# Tuning a minibinder against arsenate reductase

The starting design is a 94-residue minibinder that lays its strands and loops against arsenate reductase from Nitrosomonadales.

Target sequence: MTKRDISLLQVYGIKNCNTVKKSLDWLSDNNHAYEFFDVKKGVLDKALLREWIQGMSISYTWLNLVNKASSSWKQLSSESKAELVTSEDAINMIIKKPTIMKRPVITRQGKIIIIGFDQTLYKEQLK

Starting binder: PFNLADFEKVREYYDPLDNATMLEYRNRRTGWTYIFHRKPNSRFRAVAFYGPDDDYDYKYDEYYGYYYGSDDPDYREGREIARQLLEAVRRLYQ

The two are predicted to dock like this:
């Protein structure tokens, strides 16, 4: 069972990632309470990822969770990359190698609010 | 200028978990890929685009695309192309 507080923001990412640091600094500076989950420490599972995708707003799709620009993705063989066809493929790949997932992922009440960091978007979406 | 003949439809499929029809187009000349989805009771929306060999992975959102990569010329060009392709896709799938 995850330790998510439904009333708080949950931030999924990697502690040493500059984009994640910018996100956390912004949240703190703007008095948004959050709980941080390090994706390299087994906090992701298939049920959680399915829940995220099923609950995504019309602005997101499952492909938005995969960071094709990451070194983790670029290190994959052409054969492995070609296996990414459906949302279930993305889930399987992210569970196997969480560093393929875009970060940070911010959720509230089990639903993705924002993926990544953009100061203006944060101001608009996290009032 | 935008020319629909430069683009090919690579894939179209329904993803039951995302509950969306996914549509993938590729620019034959540049290799850039453009992703659209349509959820129930809506029209197609542009959701992502990325360059050849998966370089430059951008999220596009017709309301929020302005916030991501605003100073990146490749993002600005890709966003304008995605907007125009989306208009063509919407006409094709009326």
């Amino acid at each position: 069972m995850t330790k998510r507080d439904i009333s708080l923001l949950q931030v999924y990412g990697i502690k040493n990632c500059n984009t994640v640091k910018k996100s956390l600094d912004w949240l703190s500076d703007n008095n948004h309470a959050y709980e941080f989950f390090d994706v390299k420490k087994g906090v992701l599972d298939k049920a959680l990822l399915r829940e995220w995708i099923q609950g995504m707003s019309i602005s997101y799709t499952w492909l938005n969770l995969v960071n094709k620009a990451s070194s983790s993705w670029k290190q994959l063989s052409s054969e492995s990359k070609a296996e990414l066809v459906t949302s279930e493929d993305a889930i399987n790949m992210i569970i196997k190698k969480p560093t393929i997932m875009k970060r940070p992922v911010i959720t509230r009440q089990g639903k993705i609010i924002i993926i990544g960091f953009d100061q203006t978007l944060y101001k608009e979406q996290l009032k | 200028p935008f020319n629909l003949a430069d683009f090919e439809k690579v894939r179209e499929y329904y993803d039951p978990l995302d509950n969306a029809t996914m549509l993938e187009y590729r620019n034959r000349r540049t290799g850039w890929t453009y992703i659209f989805h349509r959820k129930p009771n809506s029209r197609f929306r542009a959701v992502a685009f990325y360059g050849p060999d998966d370089d430059y992975d951008y999220k596009y959102d017709e309301y929020y695309g302005y916030y991501y990569g605003s100073d990146d010329p490749d993002y600005r060009e890709g966003r304008e192309i995605a907007r125009q392709l989306l208009e063509a896709v919407r006409r094709l799938y009326q």

The binder's strands and neighboring loops meet the target's Met56 to Thr61 loop and nearby helices, while its later loops reach toward target Leu121. All structures and outcomes here are computed, with each mutation's effect judged from a modelled interface rather than measured.

Mutations are always in the binder. Each variant is built on and compared with the current lead, initially the starting design.

## Lys39 to Leu, Tyr50 to Gln

What follows from a loop leucine and a fourth-strand glutamine?

Result: Predicted affinity is far lower, with no reliable pose. Lys39 hydrogen-bonds to the backbone of target Met56, which leucine's side chain cannot do, and Tyr50 rests on and bonds to target Lys68. Either loss could matter.

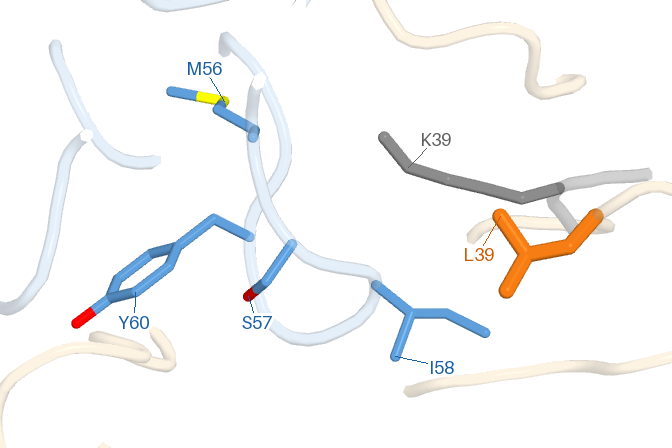
Lys39 to Leu, overlaid on the lead's pose near target Met56 and Ile58, with the old side chain gray, the new orange and target residues blue. Throughout, dashed lines are the polar contacts of just the one model drawn; some don't hold up in repeat predictions, and the text doesn't count them.

## Leu17 to Glu, Tyr64 to Asn

How do these two loop mutations fare?

Result: The calculation strongly disfavors them and cannot place the binder confidently. Leu17 nestles against target Arg50, Ile53, Gln54 and Ser87, where partly burying a charge may be costly. Tyr64 hydrogen-bonds to target Gln125 in the lead.

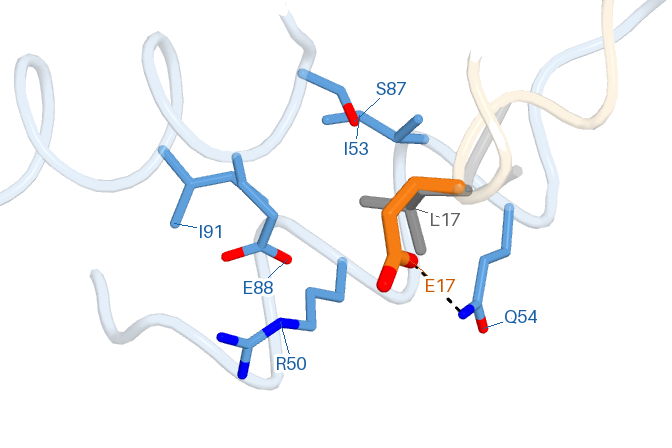
Leu17 to Glu beside target Arg50, Ile53 and Gln54.

## Met22 to Tyr, Lys59 to Ala

What about a second-strand tyrosine with a loop alanine?

Result: Predicted affinity is essentially unchanged, so the lead stays. Met22 touches target Thr61, whereas Tyr22 lies against target Trp62 and Leu63, hydrogen-bonding to the former. Ala59 gives up lysine's bond to the target Ser59 backbone, and binder Asp18 loses target Ile53 and Thr61. Gains and losses may cancel.

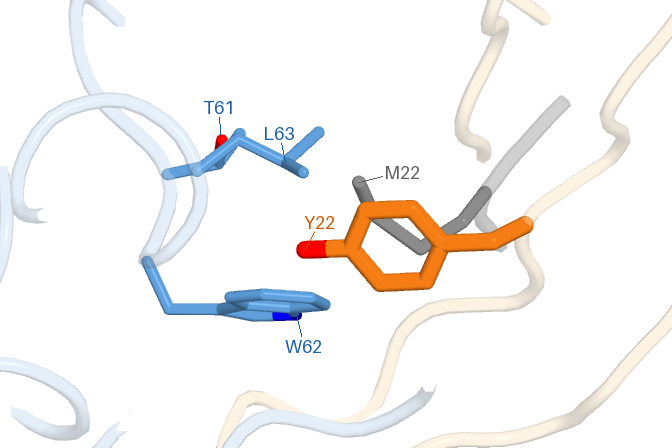
Met22 to Tyr near target Thr61, Trp62 and Leu63.

## Leu17 to His, Ser42 to Tyr

What do rings at these loop positions do?

Result: The variant is much less likely to bind, by the model, and its placement is uncertain. Polar, rigid histidine may fit leucine's niche poorly. Ser42 only grazes target Ile58, and the bulkier tyrosine's share is unknown.

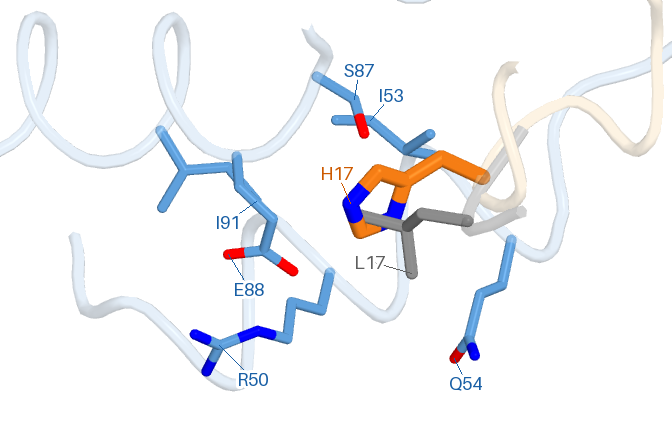
Leu17 to His, overlaid on the lead's pose near target Arg50 and Ile53.

## Leu17 to Gln, Arg45 to Met

How does a loop glutamine combine with a fourth-strand methionine?

Result: The pair is expected to hurt badly, and no dependable pose emerges. Glutamine is uncharged but still polar, perhaps unsuitable beside target Ile53. Replacing Arg45, which leans on target Ile58, may also contribute.

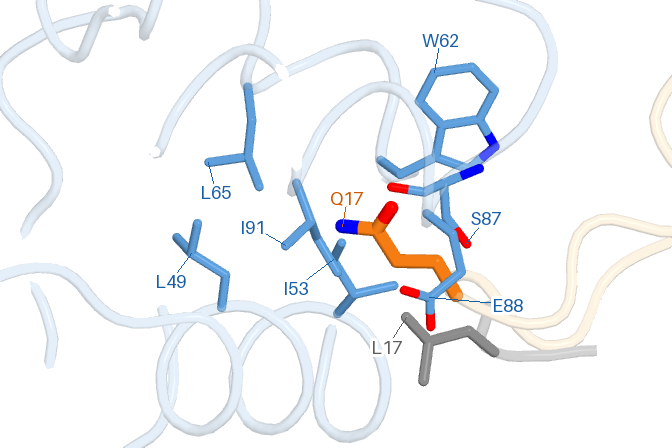
Leu17 to Gln, overlaid on the lead's pose near target Ile53 and Ser87.

## Arg11 to Lys, Ile35 to Arg

What happens with these mutations in the first and third strands?

Result: They are computed to be highly unfavorable, leaving the binder's position unresolved. Arg11 only brushes target Leu84 and Val85, and lysine keeps its charge. The likelier cause is arginine replacing the hydrophobic contact between Ile35 and target Leu63.

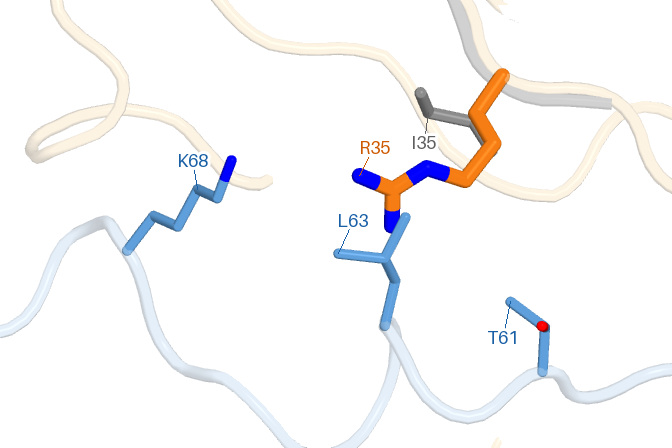
Ile35 to Arg, overlaid on the lead's pose near target Thr61 and Leu63.

## Leu17 to Val, Tyr67 to Asp

How do smaller residues fare in these loops?

Result: Predicted affinity is lower. Val17 keeps target Arg50 and Ile53 and touches Glu88, but loses Gln54 and Ser87. Asp67 abandons tyrosine's contact with target Leu121, and several hydrogen bonds elsewhere vanish. Valine may preserve the right chemistry with too little reach.

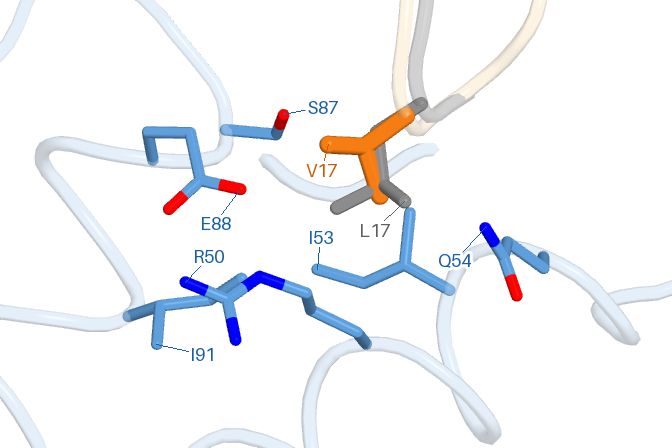
Leu17 to Val beside target Arg50, Ile53 and Glu88.

## Asp18 to Leu, Tyr64 to Ile

What is the effect of two aliphatic loop residues?

Result: The calculation disfavors them. Leu18 still touches target Ile53 and Thr61, but loses aspartate's hydrogen bond to Thr61 and its contact with Trp62. Ile64 cannot keep the bond to target Gln125. Nonpolar contact apparently does not repay these losses.

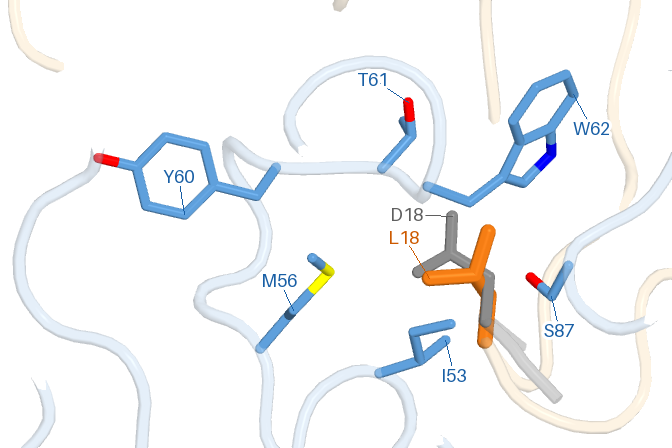
Asp18 to Leu near target Ile53, Thr61 and Trp62.

## Asp18 to Val, Tyr50 to Trp

What about a loop valine and a fourth-strand tryptophan?

Result: These are expected to hurt. Val18 makes only glancing contact and no bond to target Thr61. Trp50 settles on target Leu63, giving up tyrosine's bond to target Lys68. Again, lost polar contacts are a plausible cause.

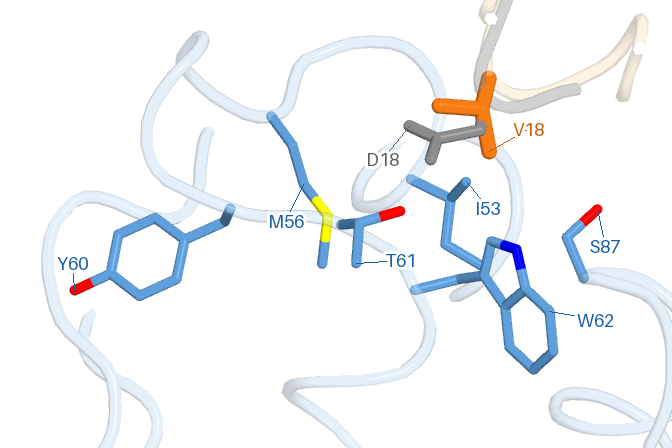
Asp18 to Val near target Ile53, Trp62 and Ser87.

## Leu17 to Phe, Asp54 to Asn

How does a loop phenylalanine fare with a fifth-strand asparagine?

Result: Predicted affinity drops sharply, and the pose is unreliable. Phenylalanine is hydrophobic but may be too broad for leucine's niche. Asn54 also removes a negative charge beside target Lys68 and Trp73.

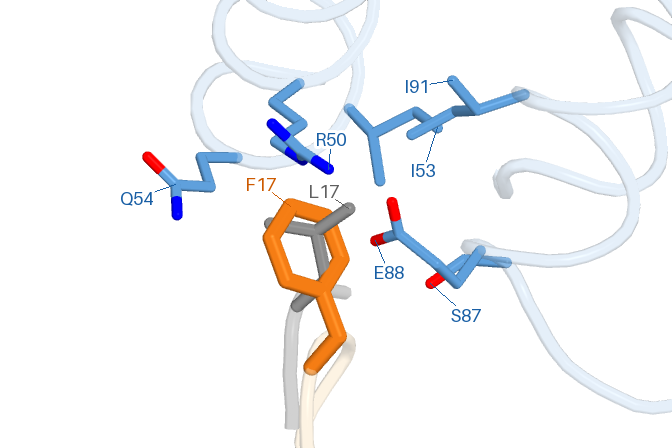
Leu17 to Phe beside target Arg50, Ile53 and Gln54.

## Leu17 to Phe, Lys39 to Arg

What if that phenylalanine accompanies a loop arginine?

Result: The model finds binding far less likely and offers no trustworthy pose. The recurring phenylalanine is suspect, though arginine's wider tip might also fit poorly against the target Met56 backbone.

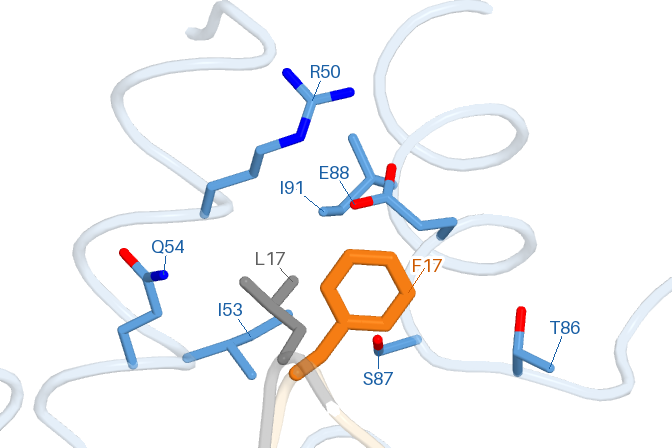
Leu17 to Phe, overlaid on the lead's pose near target Ile53 and Ser87.

## Asp57 to Tyr, Lys59 to Tyr

What do tyrosines in the fifth strand and following loop do?

Result: Predicted affinity is higher, and this variant becomes the current lead. Neither tyrosine steadily touches the target, and Asp57's salt bridge to target Lys102 and Lys59's bond to target Ser59 disappear. Elsewhere, binder Asp18 gains a bond to the target Trp62 backbone, Lys39 gains one to the target Tyr60 backbone, and Met22 meets target Leu63. The benefit may be indirect, through a reseated binder.

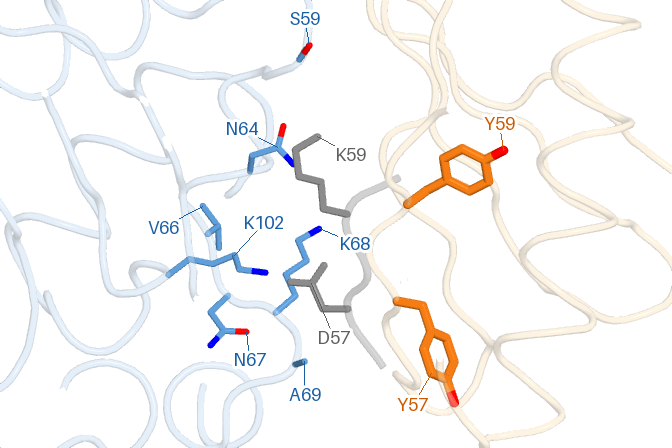
Asp57 to Tyr and Lys59 to Tyr near target Ser59, Lys68 and Lys102.

## Lys39 to Met, Tyr66 to His

How does the new lead respond to these loop mutations?

Result: They are strongly disfavored by the calculation, with no credible pose. Lys39 now bonds to the backbones of target Met56, Ser57 and Tyr60, and methionine lacks its amino group. Tyr66 has no lasting target contact, so losing lysine seems the likelier cause.

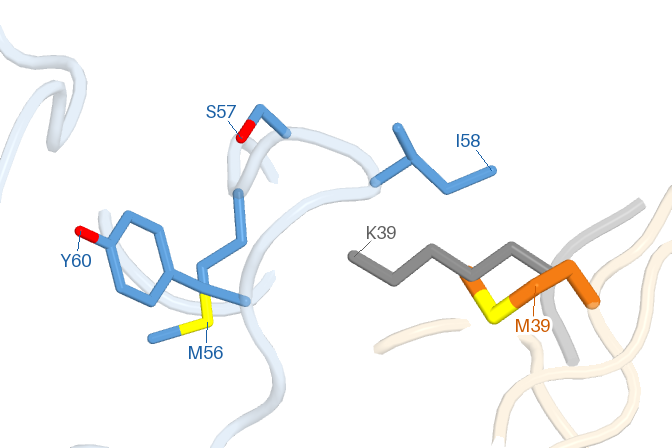
Lys39 to Met near target Met56, Ser57 and Tyr60.

## Leu17 to Phe, Ala20 to Leu

What about phenylalanine alongside a second-strand leucine?

Result: The pair is computed to be very unfavorable, and the placement is doubtful. Ala20 just skims target Thr61, where leucine could crowd. Phe17 has now fared badly with three different partners, suggesting that its ring does not fit.

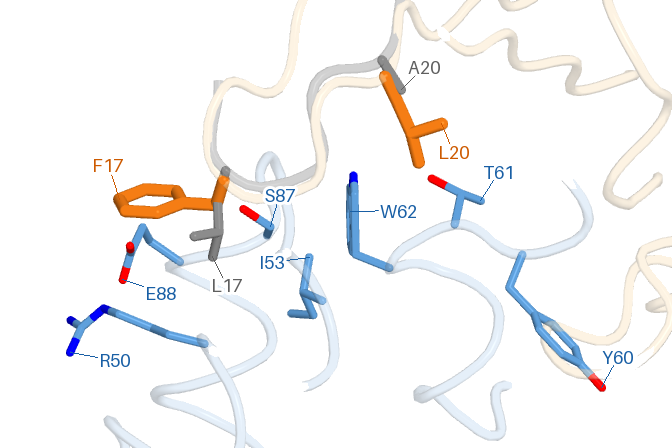
Leu17 to Phe and Ala20 to Leu, overlaid on the lead's pose near target Ile53 and Thr61.

## His37 to Tyr, Tyr64 to Asn

How does a third-strand tyrosine combine with a loop asparagine?

Result: Predicted affinity is much higher, making this the current lead. His37 bonds to the target Ile58 backbone and touches Thr61. Tyr37 keeps both, adds bonds to the backbones of target Ser59 and Tyr60, and rests against Tyr60. Asn64 trades tyrosine's contact with target Leu121 for a faint one with Ser59. Tyr37's longer reach probably drives the gain, although it is not tested alone. Asn64's presence here also points to Glu17 as the trouble in their earlier pairing.

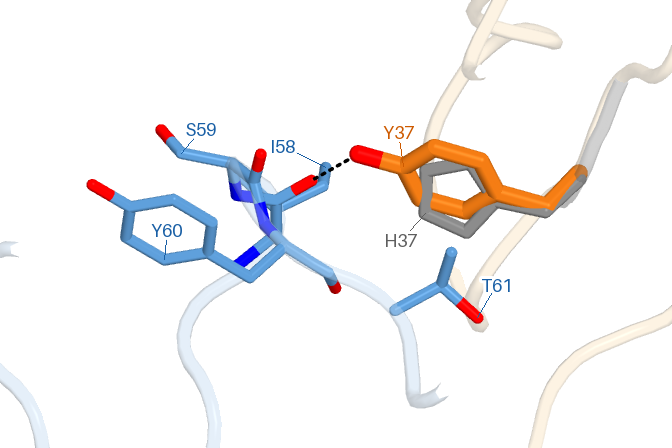
His37 to Tyr beside target Ile58, Ser59, Tyr60 and Thr61.

## Asp18 to Glu, Tyr58 to Thr

What follows from a longer loop acid and a fifth-strand threonine?

Result: They are expected to hurt greatly. Glu18 keeps the bond to the target Trp62 backbone but loses target Thr61. Thr58 forfeits tyrosine's bonds to the backbones of target Val66 and Lys68 and its contact with Lys102. Binder Tyr37 loses bonds too. Either mutation could be responsible.

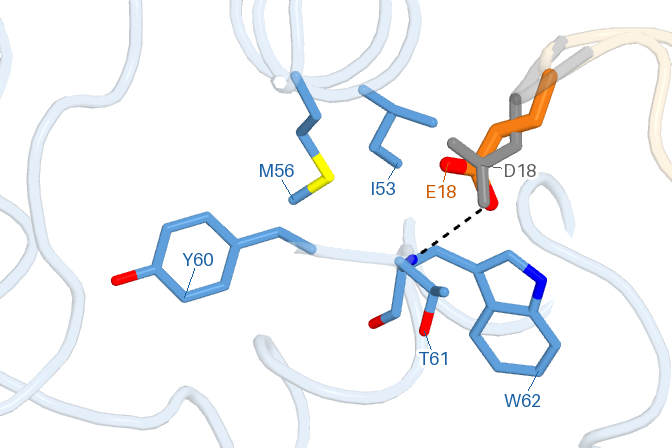
Asp18 to Glu near target Ile53, Thr61 and Trp62.

## The final design

The best design carries His37 to Tyr, Asp57 to Tyr, Lys59 to Tyr and Tyr64 to Asn. Its interface is confidently modelled, and its predicted affinity is far above the start's.

Final binder: PFNLADFEKVREYYDPLDNATMLEYRNRRTGWTYIFYRKPNSRFRAVAFYGPDDDYYYYYDEYNGYYYGSDDPDYREGREIARQLLEAVRRLYQ

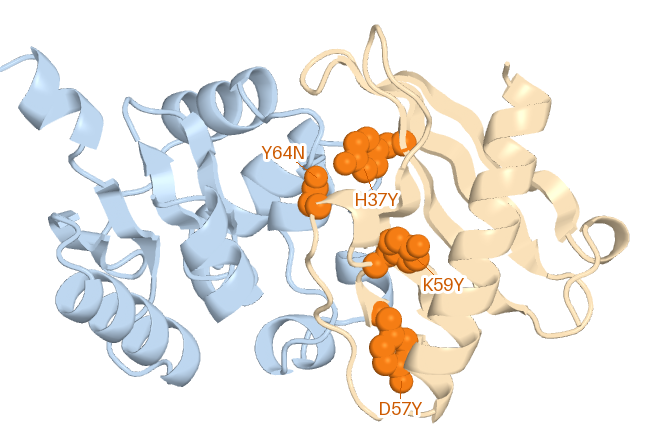
The final complex, with the target pale blue, the binder pale orange and mutated side chains as orange spheres.

## What this target wants

Mutations came in pairs, so single-position lessons remain inferences. The predictions favor side chains that hydrogen-bond to the backbone of the target's Met56 to Tyr60 stretch, especially binder Tyr37 and Lys39, joined by Arg45. They favor medium-sized hydrophobic residues at binder Leu17, against target Ile53, and Ile35, against target Leu63.

Short acids suit the region around target Thr61 and Trp62: binder Asp18 bonds to both, and Asp15, never varied, bonds to target Trp62 and Ser87. Binder Tyr58 supplies a ring and hydroxyl near target Val66, Lys68 and Lys102. Tyrosines at binder positions 57 and 59 are favored together, without steady contacts of their own.

The predictions argue against polar, aromatic or smaller residues at binder position 17, nonpolar or longer ones at 18, arginine at 35, shortening Tyr58, and replacing Lys39.